The starting design is an antibody Fv set against a mostly helical face of the PRD domain of the GlcA/glcB genes antiterminator from Staphylococcus carnosus.

Target: EVRLTNEIINKSILIMEHDLKYKIDTNSIQYQRFIRHIQFLIRRLQKGEIIQVNDEFGNMLKAHYPLCYNIAVKIIKMMQQHLDVEVYEAELIYLTLHINHFTQQNEKN

Starting design: VH: QVQLVQSGAEVKKPGASVKVSCKGSGYTFTDSNIHWVRQAPGQRLEWIGEISPKKGTTKYNQKFKGRVTLTVDISASTAYMELSSLRSEDTAVYYCARNFFPIQAAIWGQGTLVTVSS VL: DVVMTQSPLSLPVTPGEPASISCRSSQSFGYYPAEFGFNWYLQKPGQSPQLLIYGIYYQYSGVPDRFSGSGSGTDFTLKISRVEAEDVGVYYCMQSLQLPITFGQGTKVEIK

A model of the two together, with the target as the first chain:
């Protein structure tokens, strides 16, 4: 529900700010896109929906994006605890990639 | 420089098979999956399938089920697409394309024209 | 199969003017991870397709800043802020969120 979703969002932002070592602008379009990703991720988990991903990417995430991968793992583990669900590898992959692009877009703005 | 260089044009009769090669250079061949895509005259691009050189696993468009086989020769850094039981509507330019993590089908070969005529 | 529908199919342009190409999918990509399964390509005359935009928004390496992507749900747009002569060719959208991977019909951009 809304309160649980907001708690997960707030904790996700705190995890990102701590590990990225900068404050996130909550008025930015990058923030809005990230929050929407988290909201839809929660919705998929609650409905038992599974998305597909190219299996090639799972082997490469940790090596290519170790910081973003570790942030995504922390967020996923926090979500699993709050929602009492198992989260599949595809969600970890897309979250890692989004965190990486989030950092790059904020650098250019 | 990353390149995908494909074999030359082929002319085939209906019922025959064709095998198109795609040689990768300038990167570690097993690091990227290879897609195969075709473009018939005046038609849109059509995905045929994908192969993982590292795992040897394949995914196929069901439209081509039973007629297409994707393989790799890792020692030659080459992917192959074989299409059997050719029909005139299989006349098209056939492309290979490799992923560039995290991007699918980022880098494309030059294309191979396959003409099927009686 | 996800059907990708482009409009317009033919787009005559004047150099220096903006241009916009639409792509509509038959299924919604309103769930955010889908942006990594959506690309734009340019096929210049006599060449193979080349990647312009991946993940709905992100410019591929070496692509000029005048190219930008946007969209969500079922409606996606490629914009060229100021068309140049070298931008002529056929533009394609592609989705790879669901197999089979599917492409739009193409939009032929040419100088009028």
């Amino acid at each position: 529900e809304v309160r649980l979703t907001n708690e997960i969002i707030n904790k996700s932002i705190l995890i990102m700010e701590h590990d990225l070592k900068y404050k996130i602008d909550t008025n930015s379009i990058q923030y809005q896109r990230f929050i929407r990703h988290i909201q839809f991720l929660i919705r998929r988990l609650q409905k038992g929906e599974i998305i597909q991903v190219n299996d090639e990417f799972g082997n490469m995430l940790k090596a290519h994006y170790p910081l973003c991968y570790n942030i995504a793992v922390k967020i996923i583990k926090m979500m699993q605890q709050h929602l009492d669900v198992e989260v599949y590898e595809a969600e970890l992959i897309y979250l890692t990639l989004h965190i990486n692009h989030f950092t790059q877009q904020n650098e250019k703005n | 420089q990353v390149q995908l260089v494909q074999s030359g044009a082929e002319v085939k009769k209906p019922g025959a098979s064709v095998k198109v090669s795609c040689k990768g250079s300038g990167y570690t061949f097993t690091d990227s999956n290879i897609h195969w895509v075709r473009q018939a005259p005046g038609q849109r691009l059509e995905w045929i399938g994908e192969i993982s050189p590292k795992k040897g696993t394949t995914k196929y468009n069901q439209k081509f089920k039973g007629r297409v086989t994707l393989t790799v020769d890792i020692s030659a850094s080459t992917a192959y697409m074989e299409l059997s039981s050719l029909r005139s509507e299989d006349t098209a330019v056939y492309y290979c394309a490799r992923n560039f993590f995290p991007i699918q089908a980022a880098i494309w070969g030059q294309g191979t024209l396959v003409t099927v005529s009686s | 199969d996800v059907v990708m529908t482009q409009s317009p199919l033919s787009l005559p342009v004047t150099p220096g003017e903006p241009a916009s190409i639409s792509c509509r999918s038959s299924q919604s990509f309103g769930y955010y991870p889908a942006e990594f399964g959506f690309n734009w390509y340019l096929q210049k005359p006599g060449q193979s397709p080349q990647l312009l935009i991946y993940g709905i928004y992100y410019q591929y390496s070496g692509v000029p800043d005048r190219f930008s992507g946007s969209g969500s749900g079922t409606d996606f747009t490629l914009k060229i802020s100021r068309v140049e002569a070298e931008d002529v060719g056929v533009y394609y959208c592609m989705q790879s969120l669901q197999l089979p991977i599917t492409f739009g019909q193409g939009t032929k951009v040419e100088i009028k």

All structures and outcomes here are computed predictions, with no experimental check behind them. Binder residues carry HC or LC for heavy or light chain, and unprefixed ones belong to the target. Numbering runs sequentially along each chain.

In CDR-H3, HC Phe101 lies against Phe57, Met60, Leu61, His64 and Tyr65, while polar HC residues meet the target loop from Asn54 to Glu56. CDR-L1 covers Phe40, Ile51 and Tyr94, and CDR-L2 reaches Arg33, His101 and Gln105. Each mutant is compared with the parent sequence, meaning the best design so far.

## LC Gly30 to His

LC Gly30, in CDR-L1, only grazes Phe40. Histidine here makes little difference to predicted binding, so the parent sequence stays. The new ring rests on Phe40, but HC contacts with Asn54 and Asp55 are lost, perhaps cancelling the gain.

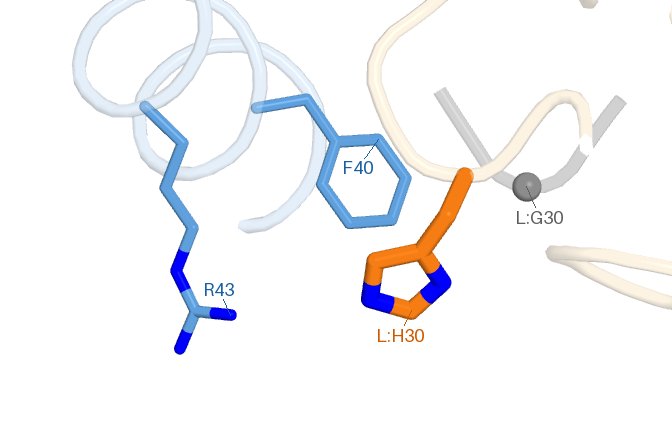
LC Gly30 to His, with the old residue gray, the new one orange, and target Phe40 and Arg43 blue. The close-ups each come from a single predicted structure, whose polar contacts are dashed; the text follows the consensus of the predictions, so the two can differ.

## HC Ser32 to Phe

HC Ser32, in CDR-H1, brushes Glu56. Next to the parent sequence, the phenylalanine mutant is predicted to bind worse. It has no reliable pose, so a poor fit for a bulky ring beside this acidic loop is only a guess.

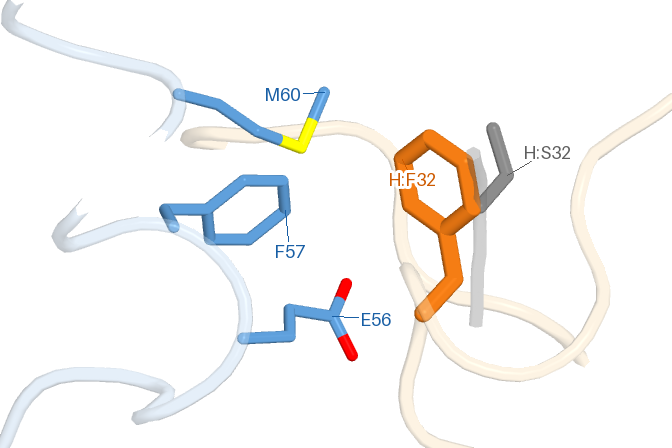
HC Ser32 to Phe, near target Glu56, Phe57 and Met60.

## HC Pro102 to Val and LC Phe36 to Tyr

HC Pro102 touches Leu97, and LC Phe36 touches Tyr94, Leu97 and His101. The prediction is that replacing both strengthens binding, and this mutant becomes the parent sequence. The pose shifts: the valine meets Phe57 and Tyr94, the tyrosine hydrogen-bonds to His101, and HC Phe100 reaches His64 and Tyr65. This mutant alone cannot say which replacement matters.

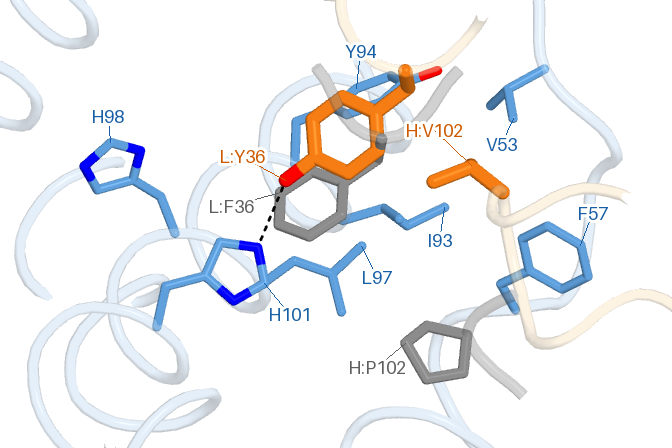
HC Pro102 to Val and LC Phe36 to Tyr, with target Phe57, Tyr94, Leu97 and His101.

## LC Tyr36 to Phe

Let's talk about reverting LC Tyr36, which removes the hydroxyl bonded to His101. Predicted binding hardly changes, and tyrosine is retained. Phenylalanine still leans on Tyr94, so the hydrogen bond looks dispensable. The preceding gain therefore probably comes from HC Val102, whose branched side chain suits its aromatic neighbors.

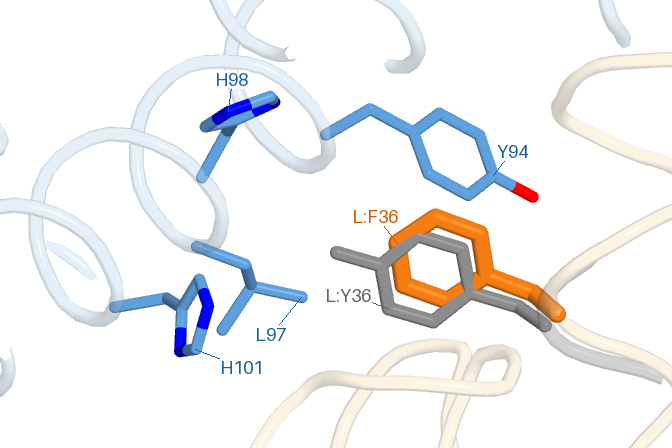
LC Tyr36 to Phe, beside target Tyr94 and His101.

## LC Tyr31 to Trp and LC Glu35 to Asp

LC Tyr31 rests on Arg36 and Phe40, and LC Glu35 forms a salt bridge with Arg36. Against the parent sequence, the double mutant is modelled to bind worse. Tryptophan keeps both contacts, while aspartate holds none steadily. The shorter acid may fall short of Arg36, though either replacement could be responsible.

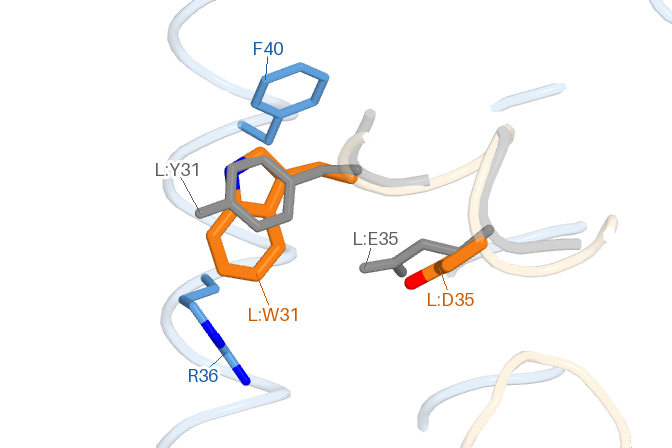
LC Tyr31 to Trp and LC Glu35 to Asp, with target Arg36 and Phe40.

## LC Tyr32 to Leu

LC Tyr32 sits among His37, Phe40, Arg44 and Tyr94, hydrogen-bonding to Arg44 and Glu91. Leucine is expected to weaken binding greatly. No dependable pose emerges, but an aliphatic side chain presumably cannot stand in for both a flat ring and its polar tip.

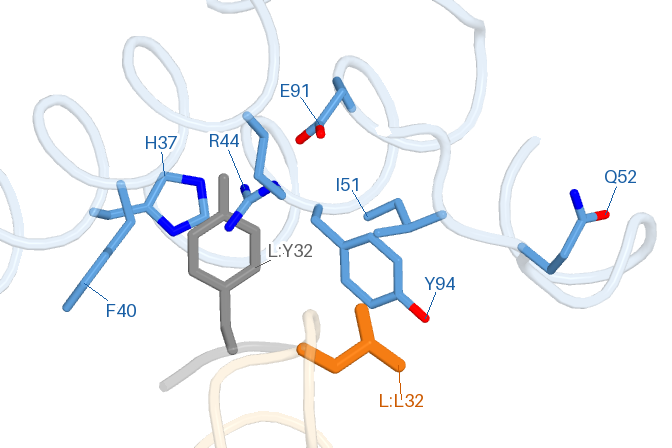
LC Tyr32 to Leu, among target His37, Phe40, Arg44, Glu91 and Tyr94.

## LC Tyr32 to Ala

Now take alanine, which strips away the same ring and its hydroxyl. It hurts predicted binding badly. The residue keeps only a contact with His37 and a backbone hydrogen bond to Arg44, and CDR-H3 loses His64 and Tyr65. Together with leucine, this suggests that plain hydrophobicity is not enough here.

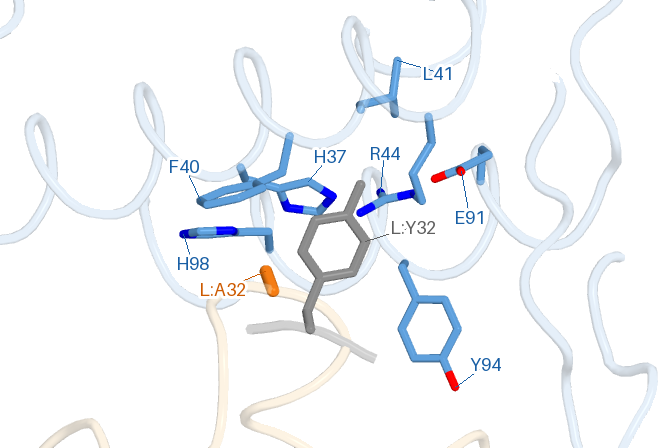
LC Tyr32 to Ala, with target His37, Arg44, Glu91 and Tyr94.

## LC Pro33 to Gln

LC Pro33 nestles against Ile51 and Tyr94. Compared with the parent sequence, the glutamine mutant is predicted to bind far worse. Its placement is uncertain. Proline offers a compact nonpolar surface and restricts the backbone, so it may also hold the neighboring tyrosines in position.

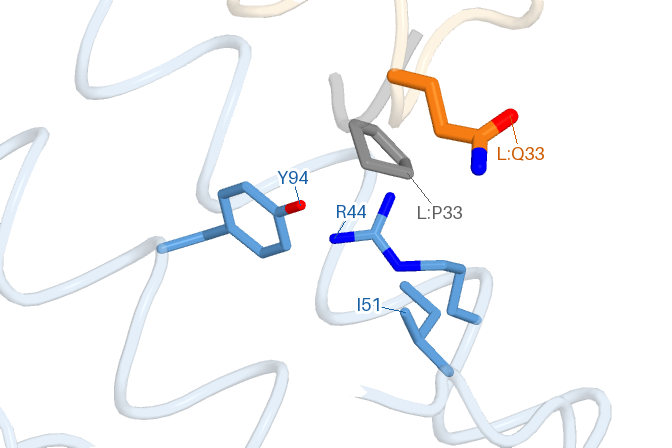
LC Pro33 to Gln, near target Arg44, Ile51 and Tyr94.

## LC Tyr31 to Asp and LC Gln59 to Arg

LC Tyr31 covers Arg36 and Phe40, while LC Gln59, in CDR-L2, hydrogen-bonds to Lys108. The expectation is that this pair weakens binding sharply. Neither new residue can be placed reliably. Losing the ring and putting a positive charge near Lys108 are both plausible costs, which this mutant cannot separate.

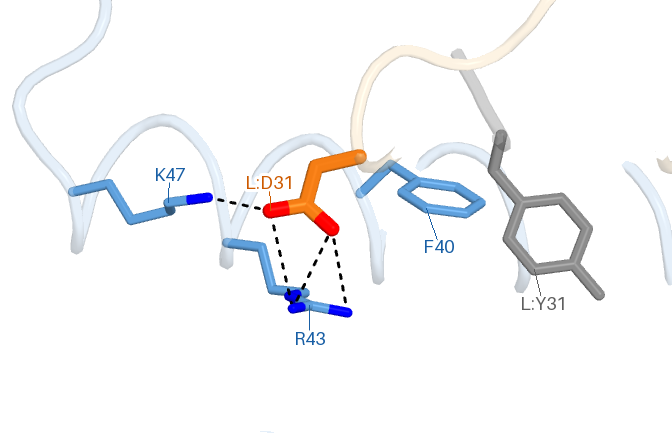
LC Tyr31 to Asp, with the old binder laid onto the new pose near target Phe40, Arg43 and Lys47.

## LC Tyr31 to Ser

Consider serine alone in place of the ring on Arg36 and Phe40. It causes a large drop in predicted binding. Serine touches only Phe40, and LC Tyr32 trades its hydrogen bonds with Arg44 and Glu91 for one with Arg36. I infer that LC Tyr31 helps keep its neighbor seated.

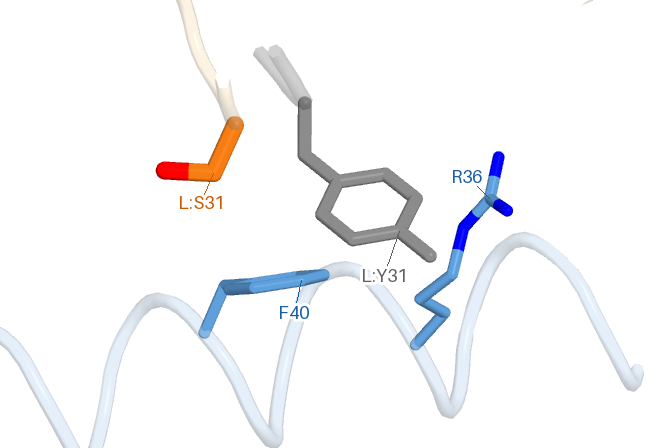
LC Tyr31 to Ser, beside target Arg36 and Phe40.

## LC Tyr58 to Met

LC Tyr58, in CDR-L2, lies on His101. Next to the parent sequence, the methionine mutant is predicted to bind better, and it is carried forward. Methionine reaches both His98 and His101, while HC Val102 gains Ile93 and LC Tyr36 gains Leu97. A flexible side chain probably lets the binder settle more closely along this helix.

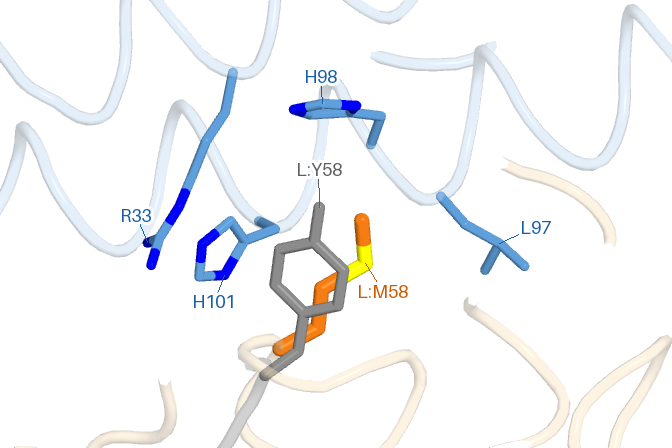
LC Tyr58 to Met, with target Leu97, His98 and His101.

## HC Phe101 to Gly

HC Phe101 now contacts Phe57, Met60, Leu61 and His64. Removing its side chain is expected to weaken binding. Glycine only skims Phe57 and Met60, likely leaving this hydrophobic patch unfilled, and new contacts with Asp55 and Glu56 apparently do not compensate.

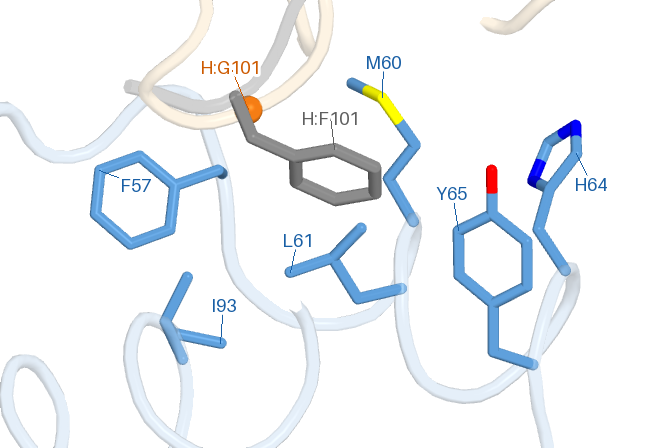
HC Phe101 to Gly, facing target Phe57, Met60, Leu61 and His64.

## LC Tyr32 to Asp and LC Met58 to Arg

Here LC Tyr32 hydrogen-bonds to His37, Arg44 and Glu91 and leans on Tyr94, while LC Met58 spans His98 and His101. Putting charges at both positions hurts predicted binding severely. There is no trustworthy pose to interpret. Earlier mutants suggest that losing the tyrosine could suffice, so the arginine's share is unknown.

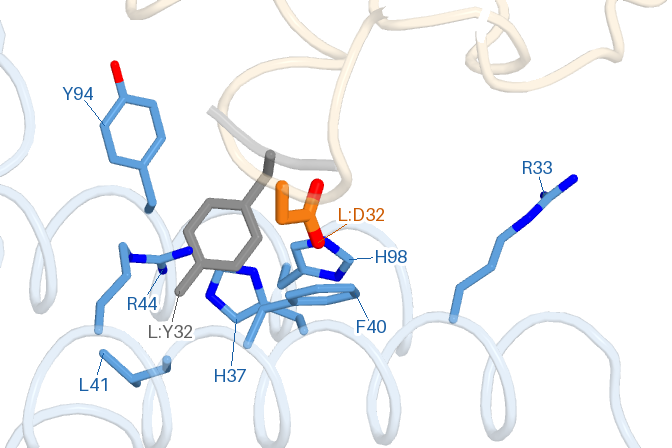
LC Tyr32 to Asp, among target His37, Phe40, Arg44 and Tyr94.

## LC Met58 to His

This replacement changes only the methionine lying across His98 and His101. Relative to the parent sequence, the mutant is modelled to bind worse. Histidine touches the same pair, so its own contacts do not explain the result. LC Tyr36 does lose Leu97, hinting that a rigid ring, like the original tyrosine, fits less comfortably.

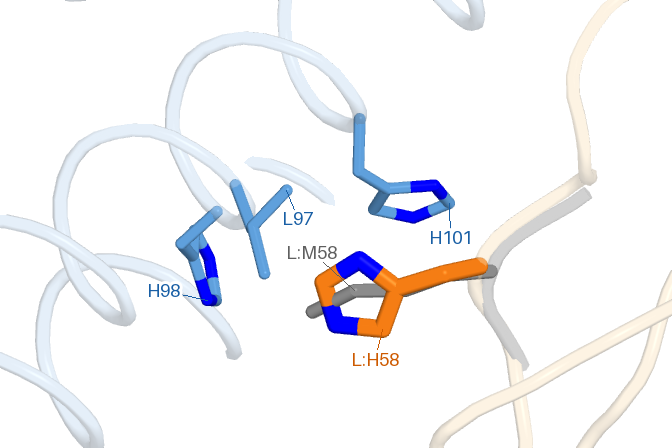
LC Met58 to His, beside target Leu97, His98 and His101.

## LC Tyr31 to Asp

Aspartate is now the sole replacement, for the ring resting on Arg36 and Phe40. The prediction is that it probably weakens binding. It keeps both contacts and adds a salt bridge to Arg36, but binder contacts with Ile93 and Leu97 disappear. Charge pairing may partly make up for the ring in a way that serine cannot.

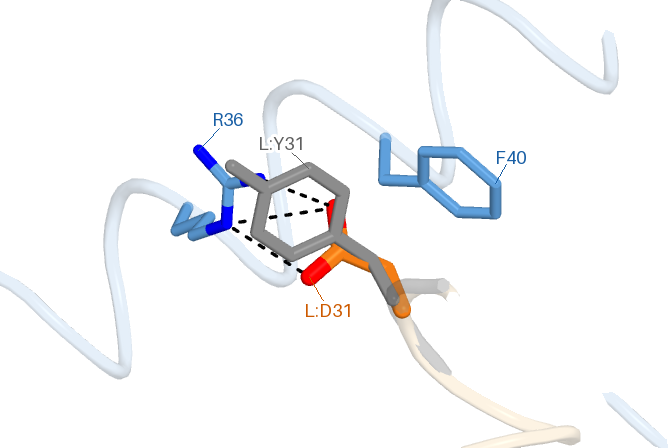
LC Tyr31 to Asp, with target Arg36 and Phe40.

## HC Lys55 to His

Let's turn to HC Lys55, which touches Asn54 from CDR-H2. Histidine leaves predicted binding about the same, so lysine stays. The new side chain hydrogen-bonds to Asn54 and Asp55, but such bonds may earn little where they compete with water.

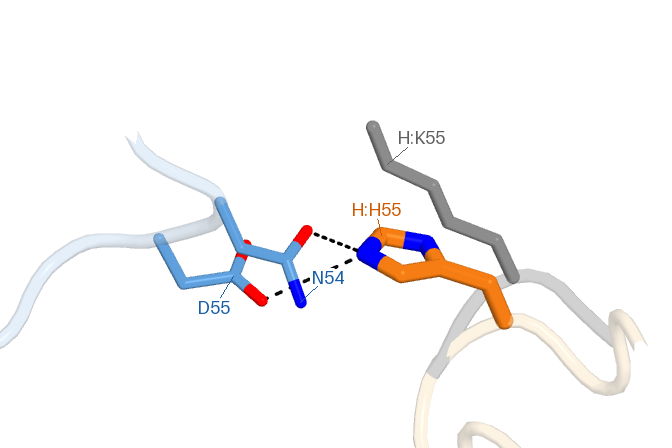
HC Lys55 to His, next to target Asn54 and Asp55.

## HC Phe101 to Leu

Leucine replaces the ring lying on Phe57, Met60, Leu61 and His64. This mutant is predicted to bind better than the parent sequence and takes its place. Leucine keeps all but His64, and HC Phe100 gains Met60. The patch seems to need hydrophobic bulk without requiring an aromatic, and the smaller side chain may make room for its neighbor.

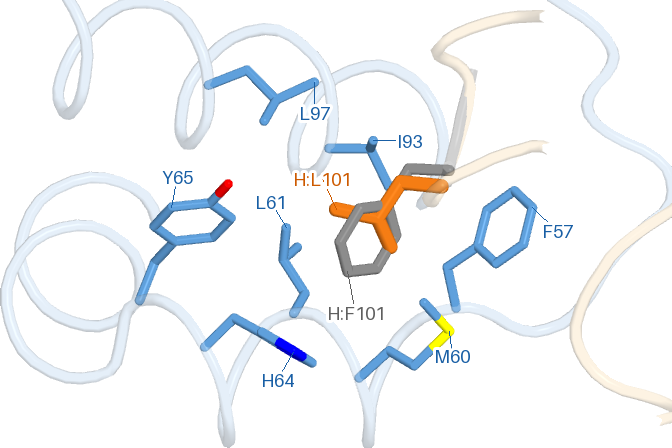
HC Phe101 to Leu, against target Phe57, Met60, Leu61 and His64.

## HC Leu101 to Pro

HC Leu101 covers Phe57, Met60 and Leu61. Proline here is expected to weaken binding. It touches Glu56 instead of Phe57, while HC Phe100 loses Met60 and HC Val102 loses Phe57. Its short ring and constrained backbone probably disturb the fit of CDR-H3.

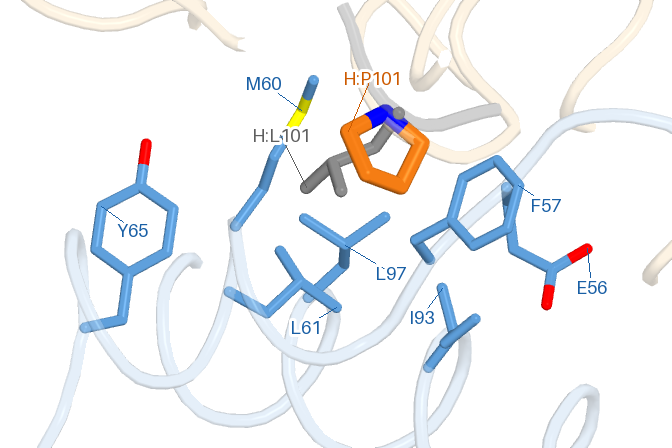
HC Leu101 to Pro, with target Glu56, Phe57, Met60 and Leu61.

## LC Pro33 to Met

Take methionine in place of the proline against Ile51 and Tyr94. It hurts predicted binding greatly. Methionine retains only Ile51, and LC Tyr32 loses its packing against His37 and its hydrogen bond to Arg44. Since polar and nonpolar replacements both fare badly, proline's shaping of the loop is likely what matters.

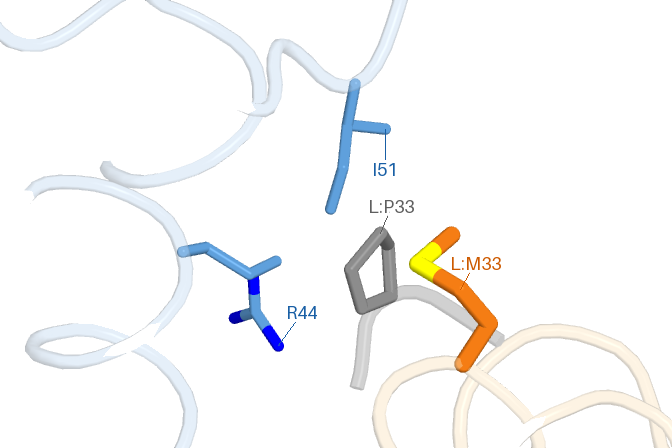
LC Pro33 to Met, with the old binder laid onto the new pose near target Arg44 and Ile51.

## The resulting design and the target's preferences

The best design is the HC Phe101 to Leu mutant, which also carries HC Pro102 to Val, LC Phe36 to Tyr and LC Tyr58 to Met. It is predicted to bind far better than the start, with a confidently modelled interface.

Final design: VH: QVQLVQSGAEVKKPGASVKVSCKGSGYTFTDSNIHWVRQAPGQRLEWIGEISPKKGTTKYNQKFKGRVTLTVDISASTAYMELSSLRSEDTAVYYCARNFLVIQAAIWGQGTLVTVSS VL: DVVMTQSPLSLPVTPGEPASISCRSSQSFGYYPAEYGFNWYLQKPGQSPQLLIYGIYMQYSGVPDRFSGSGSGTDFTLKISRVEAEDVGVYYCMQSLQLPITFGQGTKVEIK

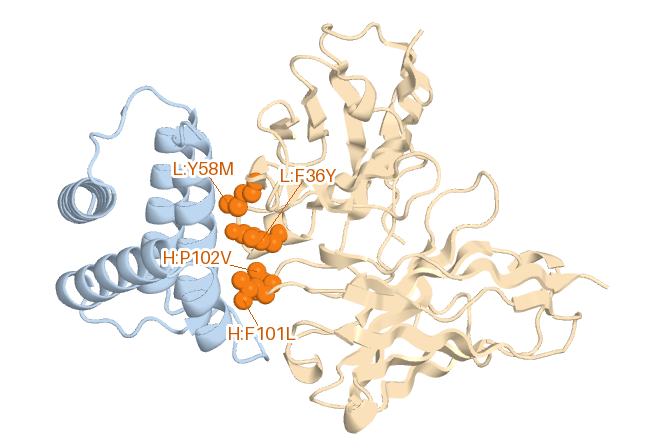
The final complex, with the target pale blue, the binder pale orange and side chains that differ from the start as orange spheres.

In CDR-H3, the predictions favor medium-sized aliphatic side chains: HC Leu101 on Phe57, Met60 and Leu61, and HC Val102 among Val53, Phe57, Ile93 and Tyr94, with HC Phe100 alongside on His64 and Tyr65. In CDR-L1, they favor keeping LC Tyr31 over Arg36 and Phe40, LC Tyr32 bonded to His37, Arg44 and Glu91, and LC Pro33 against Ile51 and Tyr94. Across His98 and His101, they prefer flexible LC Met58 to either ring tried.

Extra hydrogen bonds from LC position 36 or HC position 55 bring no clear predicted benefit. The predictions argue against glycine or proline at HC position 101, phenylalanine at HC position 32 and, most strongly, disrupting the run from LC Tyr31 to LC Pro33.